Scientist: The target is a response regulator from Pseudomonadota, possibly just one domain of it.

Target sequence: MRKVLCIEDDHDTAQEIASELRRVGFVVECADDGLRGLELALAGGFDAITLDRMLAGLDGLQVITRLRAAGVQTPVLMISALTDVDDRIRGLRAGGDDYLVKPFVSEEMATRIHVLLRRHID

Starting minibinder sequence: SEKEEVLEKIFELMEIIYEIWDIMEALLKKGDEEAKKLFEKLKKILKKVTAKRKDYVYKYKRLKKEEEEEEEREGRR

Predicted starting complex, target first:
């Protein structure tokens, strides 16, 4: 069974993400801050990560940057309210694998995660 | 159904956004004056497309909520 780490500091958003991913068959663990999320991701055991771009403290760009610097290649779906191309480029250059804008519908989330898992294995 | 049609529009608009992003990234790499002018045009288009997709997302969530409330009133719980 595939396991996803959800790094999101907004409780309602985290529950929306977790509920949908569980509904489609994932095991989901949530971290409500960037440092805890980074710690869990570094420990391993996840097949994919959803990572909010806008986190207090250690923000999403810092999380993905440190994760990739440590050699961890777990696929990351960046999630953000920002739609400008500069933020997308910064996220992908930092090591993010795909990008989803807020607001989103749960079907979009599931589709993006399945695409990431297919690309990573292939 | 109206809900399913709205969902198709959301996915369609997101595909357009991805295509615009890919073109804008290529224009940034090219970097000449003509590429900068096209980038600014696409930035305006991207803003319009993302705003339209956002409207459909909220419409979809409303339709989904209304459908769930109707099912509850029909006594299926």
């Amino acid at each position: 069974m595939r396991k996803v780490l959800c790094i999101e500091d907004d409780h309602d958003t985290a529950q929306e993400i977790a509920s949908e991913l569980r509904r489609v068959g994932f095991v989901v663990e949530c971290a409500d801050d960037g440092l805890r999320g980074l710690e869990l991701a570094l420990a391993g055991g996840f097949d994919a990560i959803t990572l909010d771009r806008m986190l207090a403290g250690l923000d999403g760009l810092q999380v993905i940057t440190r994760l990739r610097a440590a050699g961890v290649q777990t696929p990351v779906l960046m999630i953000s309210a920002l739609t400008d191309v500069d933020d997308r480029i910064r996220g992908l250059r930092a090591g993010g694998d795909d990008y989803l804008v807020k607001p989103f519908v749960s079907e979009e989330m599931a589709t993006r995660i399945h695409v990431l898992l297919r690309r990573h294995i292939d | 159904s109206e809900k399913e049609e709205v969902l198709e529009k959301i996915f369609e608009l997101m595909e357009i956004i991805y295509e615009i992003w890919d073109i804008m990234e290529a224009l940034l790499k090219k970097g000449d004056e003509e590429a900068k002018k096209l980038f600014e045009k696409l930035k305006k288009i991207l803003k319009k497309v993302t705003a339209k997709r956002k409207d459909y997302v909220y419409k979809y969530k409303r339709l989904k909520k209304e459908e769930e409330e109707e099912e509850e009133r029909e006594g299926r719980r």

Colleague: All the structures and outcomes here are computed, and none has been tested by experiment.

Scientist: The first round puts Y18F into the starting binder, our baseline. Is the prediction better, worse or equivalent?

Colleague: Equivalent, so the baseline stays. In the binder's first helix, Y18 hydrogen-bonds to the target's D98 and Y99 backbone and rests against its R112. Phenylalanine lacks the hydroxyl and loses those bonds, but lies against the target's R88 and R112. The binder's E25 also loses its salt bridge to R88. Apparently these polar contacts are dispensable, or the new packing compensates.

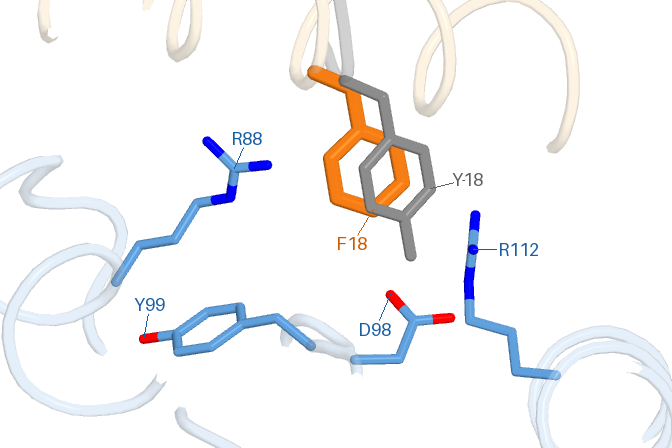
Y18F beside target residues R88, D98, Y99 and R112, with the old side chain gray, the new one orange and the target's residues blue. Only one of the repeated predictions is pictured each time, with dashes for its possible hydrogen bonds; the description keeps to bonds found in a majority of the models.

Scientist: Is E15D+Y18F expected to keep, gain or lose binding?

Colleague: It is expected to keep it, and the baseline is unchanged. Position 15, in the first helix, only grazes the target's R112 with either acid. F18 again gives up the hydrogen bonds while staying against R112, and the binder's W21 adds packing with the target's T83. Shortening so peripheral a side chain seems to matter little.

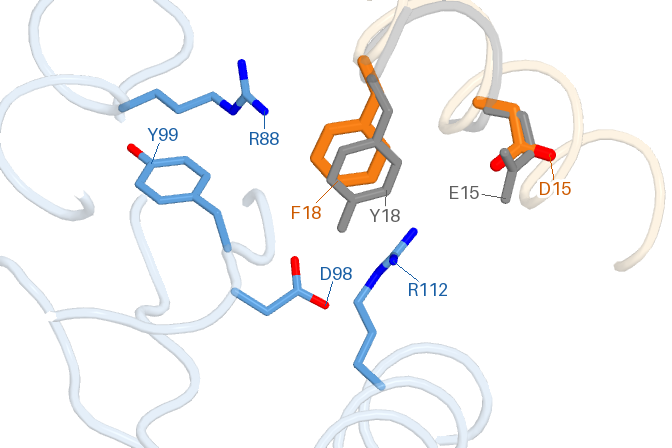
E15D+Y18F with target residues R88, D98, Y99 and R112.

Scientist: Does predicted binding rise after R53I+Y58L?

Colleague: No, it falls sharply, and the pair is dropped. In the baseline's second helix, R53 forms a salt bridge with the target's E108 and a hydrogen bond to its P103 backbone, while Y58 leans on P103. The variant has no reliable modelled placement, so I can't describe new contacts. Isoleucine can supply neither arginine's charge nor its side-chain hydrogen bonds, which is a plausible cause, though Y58L may contribute.

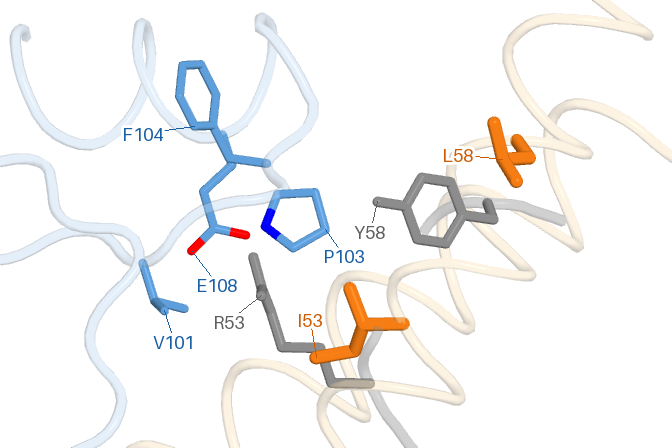
R53I+Y58L with target residues V101, P103, F104 and E108.

Scientist: Is the F11M+Y58F version predicted to be a better binder than the baseline?

Colleague: No, a poorer one, so we leave it. The binder's F11, in the first helix, covers the target's E107, E108 and T111, whereas methionine reaches only T111. F58 has no lasting contact with the target, and the binder's I10 comes away from E108. A flexible chain may cover this patch less well than a broad ring, but the mutations aren't separated.

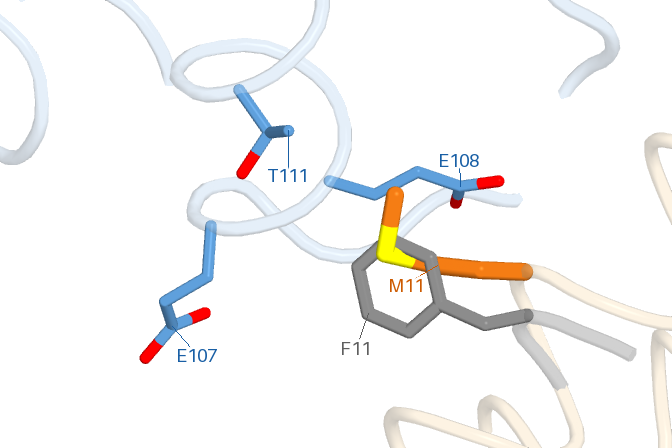
F11M with target residues E107, E108 and T111.

Scientist: How does V57W+K64N come out in the prediction: better, worse or equivalent?

Colleague: Worse, so it isn't kept. Both sit in the second helix. Like valine, W57 lies on the target's P103 to V105 loop, and it adds a hydrogen bond to the F104 backbone. Neutral N64, however, loses lysine's salt bridge to the target's E107. The binder's Y18 also loses its bond to D98, and its Y58 leaves P103. The missing charge or tryptophan's bulk could be responsible.

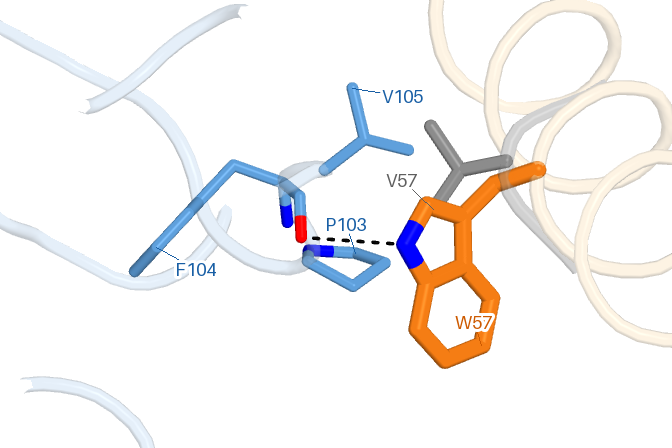
V57W with target residues P103, F104 and V105.

Scientist: Should we expect M14L+D22L to keep, gain or lose binding?

Colleague: It is predicted to keep it, with no change of baseline. In the first helix, M14 touches the target's V101, while leucine touches L100 and E108 instead. L22 cannot make aspartate's salt bridge and hardly reaches the target's R88. The binder's E25 gains contact with V85, and its Y18 loses the bond to D98. The bridge from position 22 looks expendable, at least in this combination.

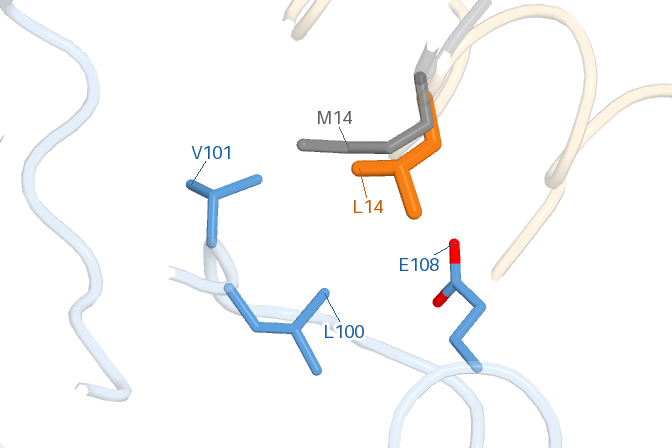
M14L with target residues L100, V101 and E108.

Scientist: Does Y18G+E25K raise the computed binding?

Colleague: No, it lowers it, and we discard the pair. Glycine removes the side chain at 18 and its contacts, and tends to destabilize helices. Further along the first helix, E25 had paired with the target's R88 and touched I89. Lysine instead meets the target's L92 and sits near the similarly charged R119. The binder shifts, and its W21 loses a hydrogen bond to the target's T83 backbone. Lost support, charge repulsion or both could explain this.

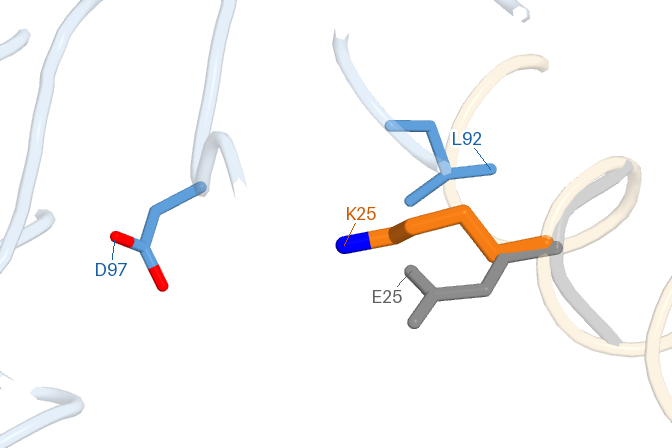
E25K with target residues L92 and D97, the old binder overlaid on the new pose.

Scientist: Does the prediction put T50F ahead of the baseline?

Colleague: No, they're on par, so threonine stays. T50, in the second helix, touches the target's T83. The larger phenylalanine also reaches V101, but the binder's M14 loses its own contact there. One hydrophobic contact seems simply to replace another.

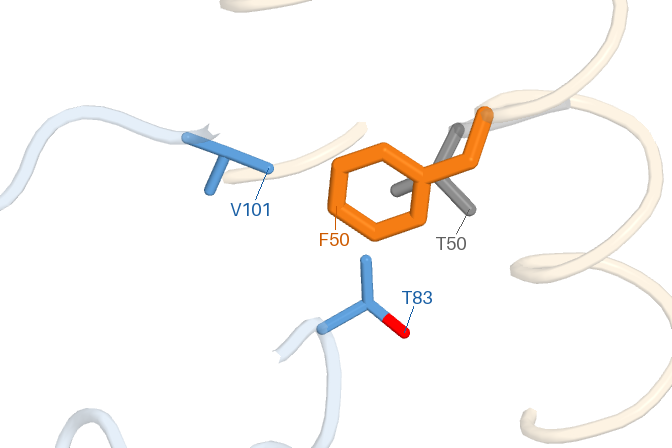
T50F with target residues T83 and V101.

Scientist: Is F39M+L46F modelled as a better, worse or equivalent binder?

Colleague: Equivalent, and the baseline holds. In the second helix, methionine gives up F39's contact with the target's V85. Position 46, which only brushed the target's T83, now puts a ring on V85. The binder's E25 and T50 lose contact with I89 and T83, respectively. This suggests V85 can be covered from either position.

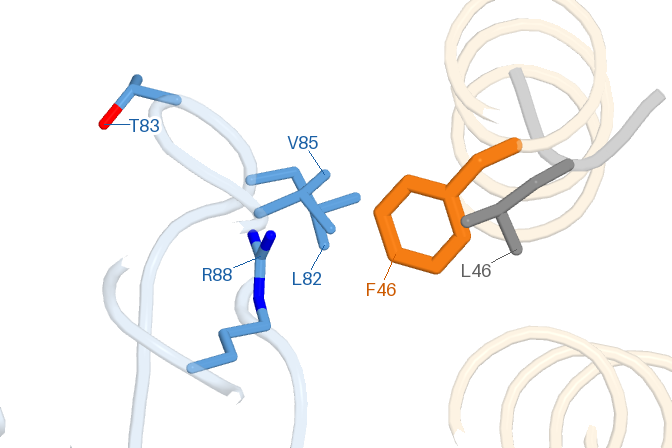
L46F with target residues L82, T83, V85 and R88.

Scientist: Is Y18D+M24Q likely to keep, gain or lose binding?

Colleague: It is predicted to gain, and becomes the baseline. Aspartate trades tyrosine's hydrogen bonds and packing for a salt bridge with the target's R112. Q24, in the first helix, lies against the target's V85 as methionine did. The binder's I10 also gains contact with V105, and its W21 with T83. Pairing the arginine with an opposite charge is the likeliest explanation, though this round doesn't isolate it.

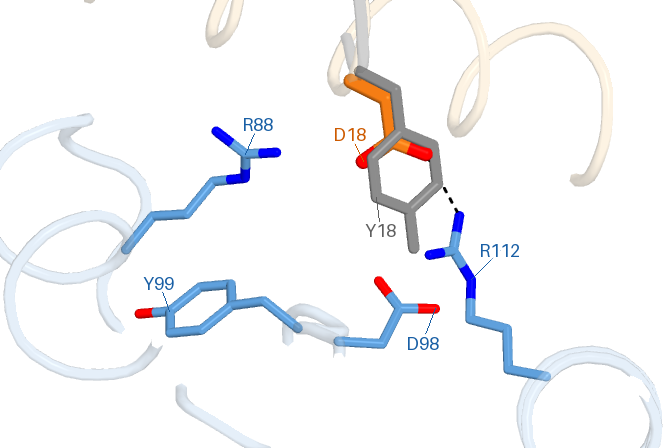
Y18D with target residues R88, D98, Y99 and R112.

Scientist: On that baseline, does predicted binding go up with E25P?

Colleague: No, it stays flat, so glutamate remains. Proline loses the salt bridge to the target's R88 but rests on its hydrophobic V85 and I89. The binder's W21 gains a backbone hydrogen bond to R88, and its M14 touches R112. Those gains may offset the loss, although proline usually strains a helix.

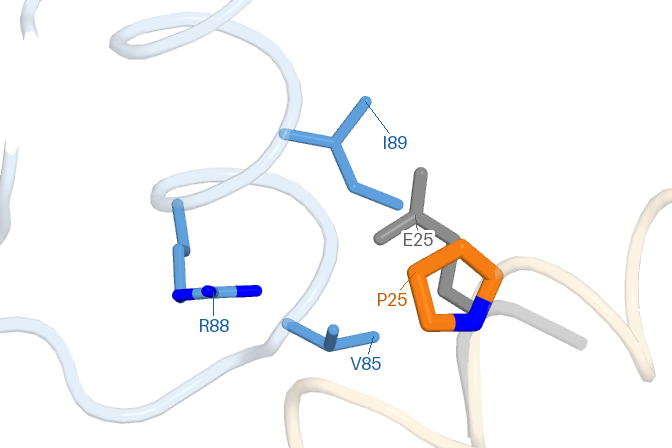
E25P with target residues V85, R88 and I89.

Scientist: Would Q24L+R53N be expected to bind better than the baseline?

Colleague: No, it is predicted to be far poorer and is set aside. L24 loses hold of the target's V85. The baseline's R53 bonds to the target's V101 and P103 backbone and pairs with E108, while the shorter, neutral asparagine makes no stable contact. The binder shifts, and its W21 leaves the target's T83. Both large losses so far replace R53, suggesting that its reach and charge anchor the interface, though each includes another mutation.

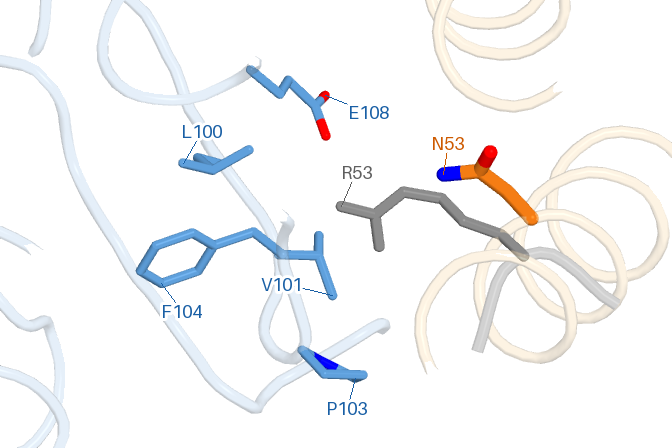
R53N with target residues L100, V101, P103, F104 and E108.

Scientist: What is the prediction for M14S+L27A: better, worse or equivalent?

Colleague: Better, and both mutations join the baseline. M14 lay on the target's L100 and V101, whereas the small serine hydrogen-bonds to its E108. The binder's I10 loses contact with E108, and its F11 with E107. Position 27, in the first helix, has no persistent target contact with either side chain. I suspect the new hydrogen bond helps, but an indirect effect of alanine can't be excluded.

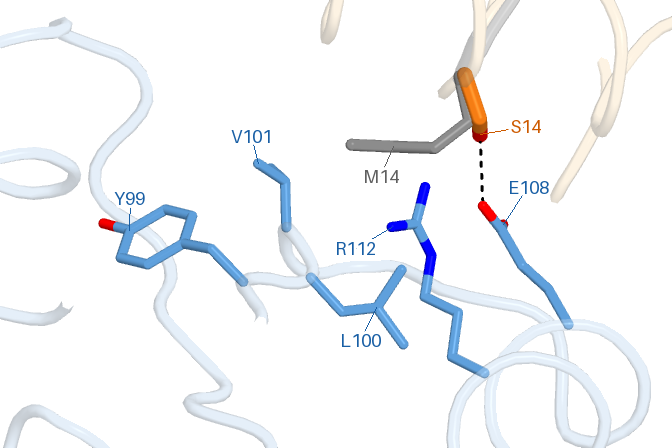
M14S with target residues Y99, L100, V101, E108 and R112.

Scientist: Is D18Y expected to keep, gain or lose binding from here?

Colleague: It is expected to lose binding, so D18 stays. The restored tyrosine hydrogen-bonds to the target's Y99 backbone and R112, and lies against R112, but the salt bridge is gone. This single mutation shows that the prediction prefers aspartate in this background, probably because matching the charge is worth more than the ring's broader contact.

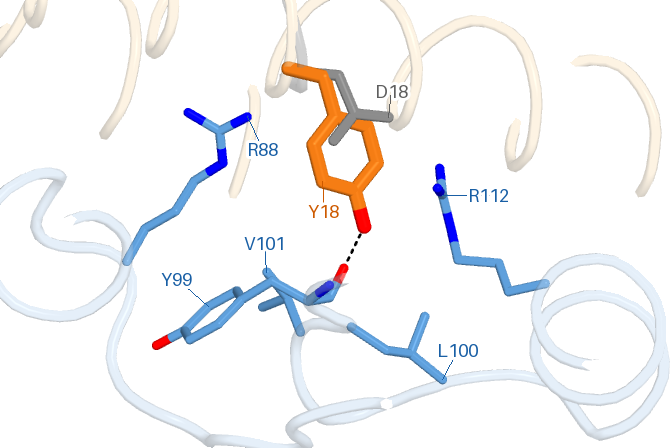
D18Y with target residues R88, Y99, L100, V101 and R112.

Scientist: Does modelled binding rise after I10Q?

Colleague: Yes, it rises, and Q10 enters the baseline. In the first helix, glutamine keeps isoleucine's contact with the target's V105 and adds a hydrogen bond to E108. The binder's L7 gains contact with V105, while its F11 leaves T111. Glutamine probably suits this mixed surface because its carbon chain can pack while its amide donates a hydrogen bond.

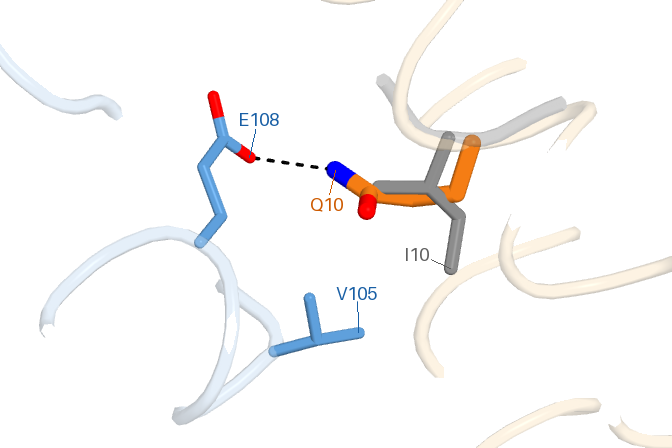
I10Q with target residues V105 and E108.

Scientist: Is the V57I version predicted to beat the baseline?

Colleague: No, they're level, and valine stays. Isoleucine covers the same stretch of the target, P103 to V105, while the binder's T50 loses contact with T83 and its Y58 with P103. The extra carbon seems to bring no net benefit.

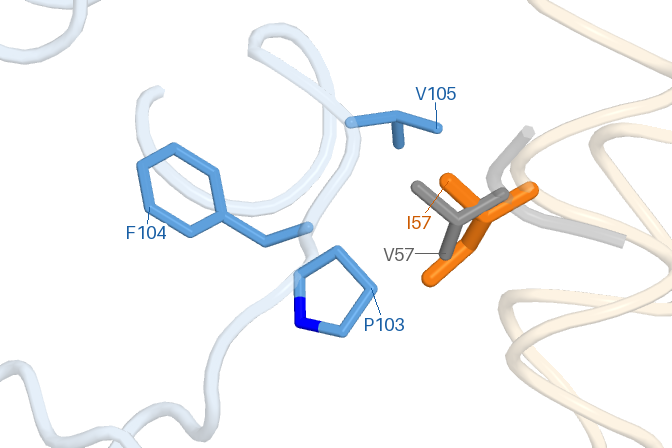
V57I with target residues P103, F104 and V105.

Scientist: Which design is best overall?

Colleague: The one carrying I10Q+M14S+Y18D+M24Q+L27A. It is predicted to bind far better than the start, and its interface is modelled with confidence.

Final sequence: SEKEEVLEKQFELSEIIDEIWDIQEAALKKGDEEAKKLFEKLKKILKKVTAKRKDYVYKYKRLKKEEEEEEEREGRR

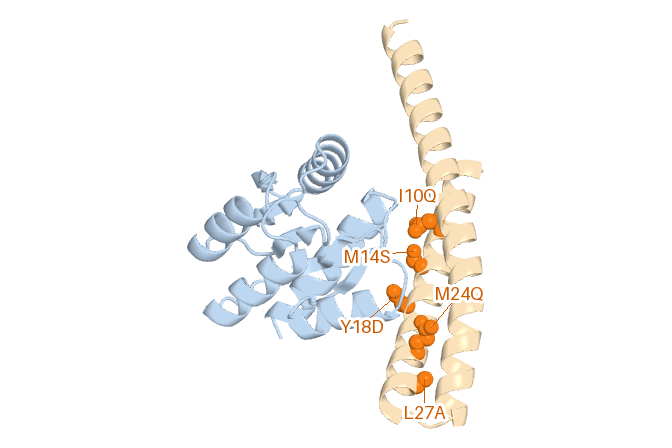
The whole final complex, with the target pale blue, the binder pale orange and the side chains that differ from the start as orange spheres.

Scientist: What does this target want from a binder?

Colleague: The predictions favor polar partners for its charged residues. The target's E108 takes hydrogen bonds from the binder's Q10 and S14 and a salt bridge from R53, which also holds the V101 and P103 backbone. Its R112 is best served by aspartate at 18. The binder's K61 and K64 pair with the target's E16 and E107.

Hydrophobic contacts complete the modelled interface. The binder's W21, never varied, spans the target's T83, V85, R88, Y99 and V101. A modest branched side chain at 57 suffices for the P103 to V105 loop, and F11 and Y60 put rings against E108 and E107, respectively. Positions 22 and 25 pair with the target's R88 but tolerate some uncharged replacements, and extra bulk at 50 or 57 brings no predicted gain.

Above all, the predictions argue against replacing R53. They also disfavor glycine at 18 with lysine at 25, methionine at 11 with phenylalanine at 58, and tryptophan at 57 with asparagine at 64, though those warnings apply to the pairs rather than to any single mutation.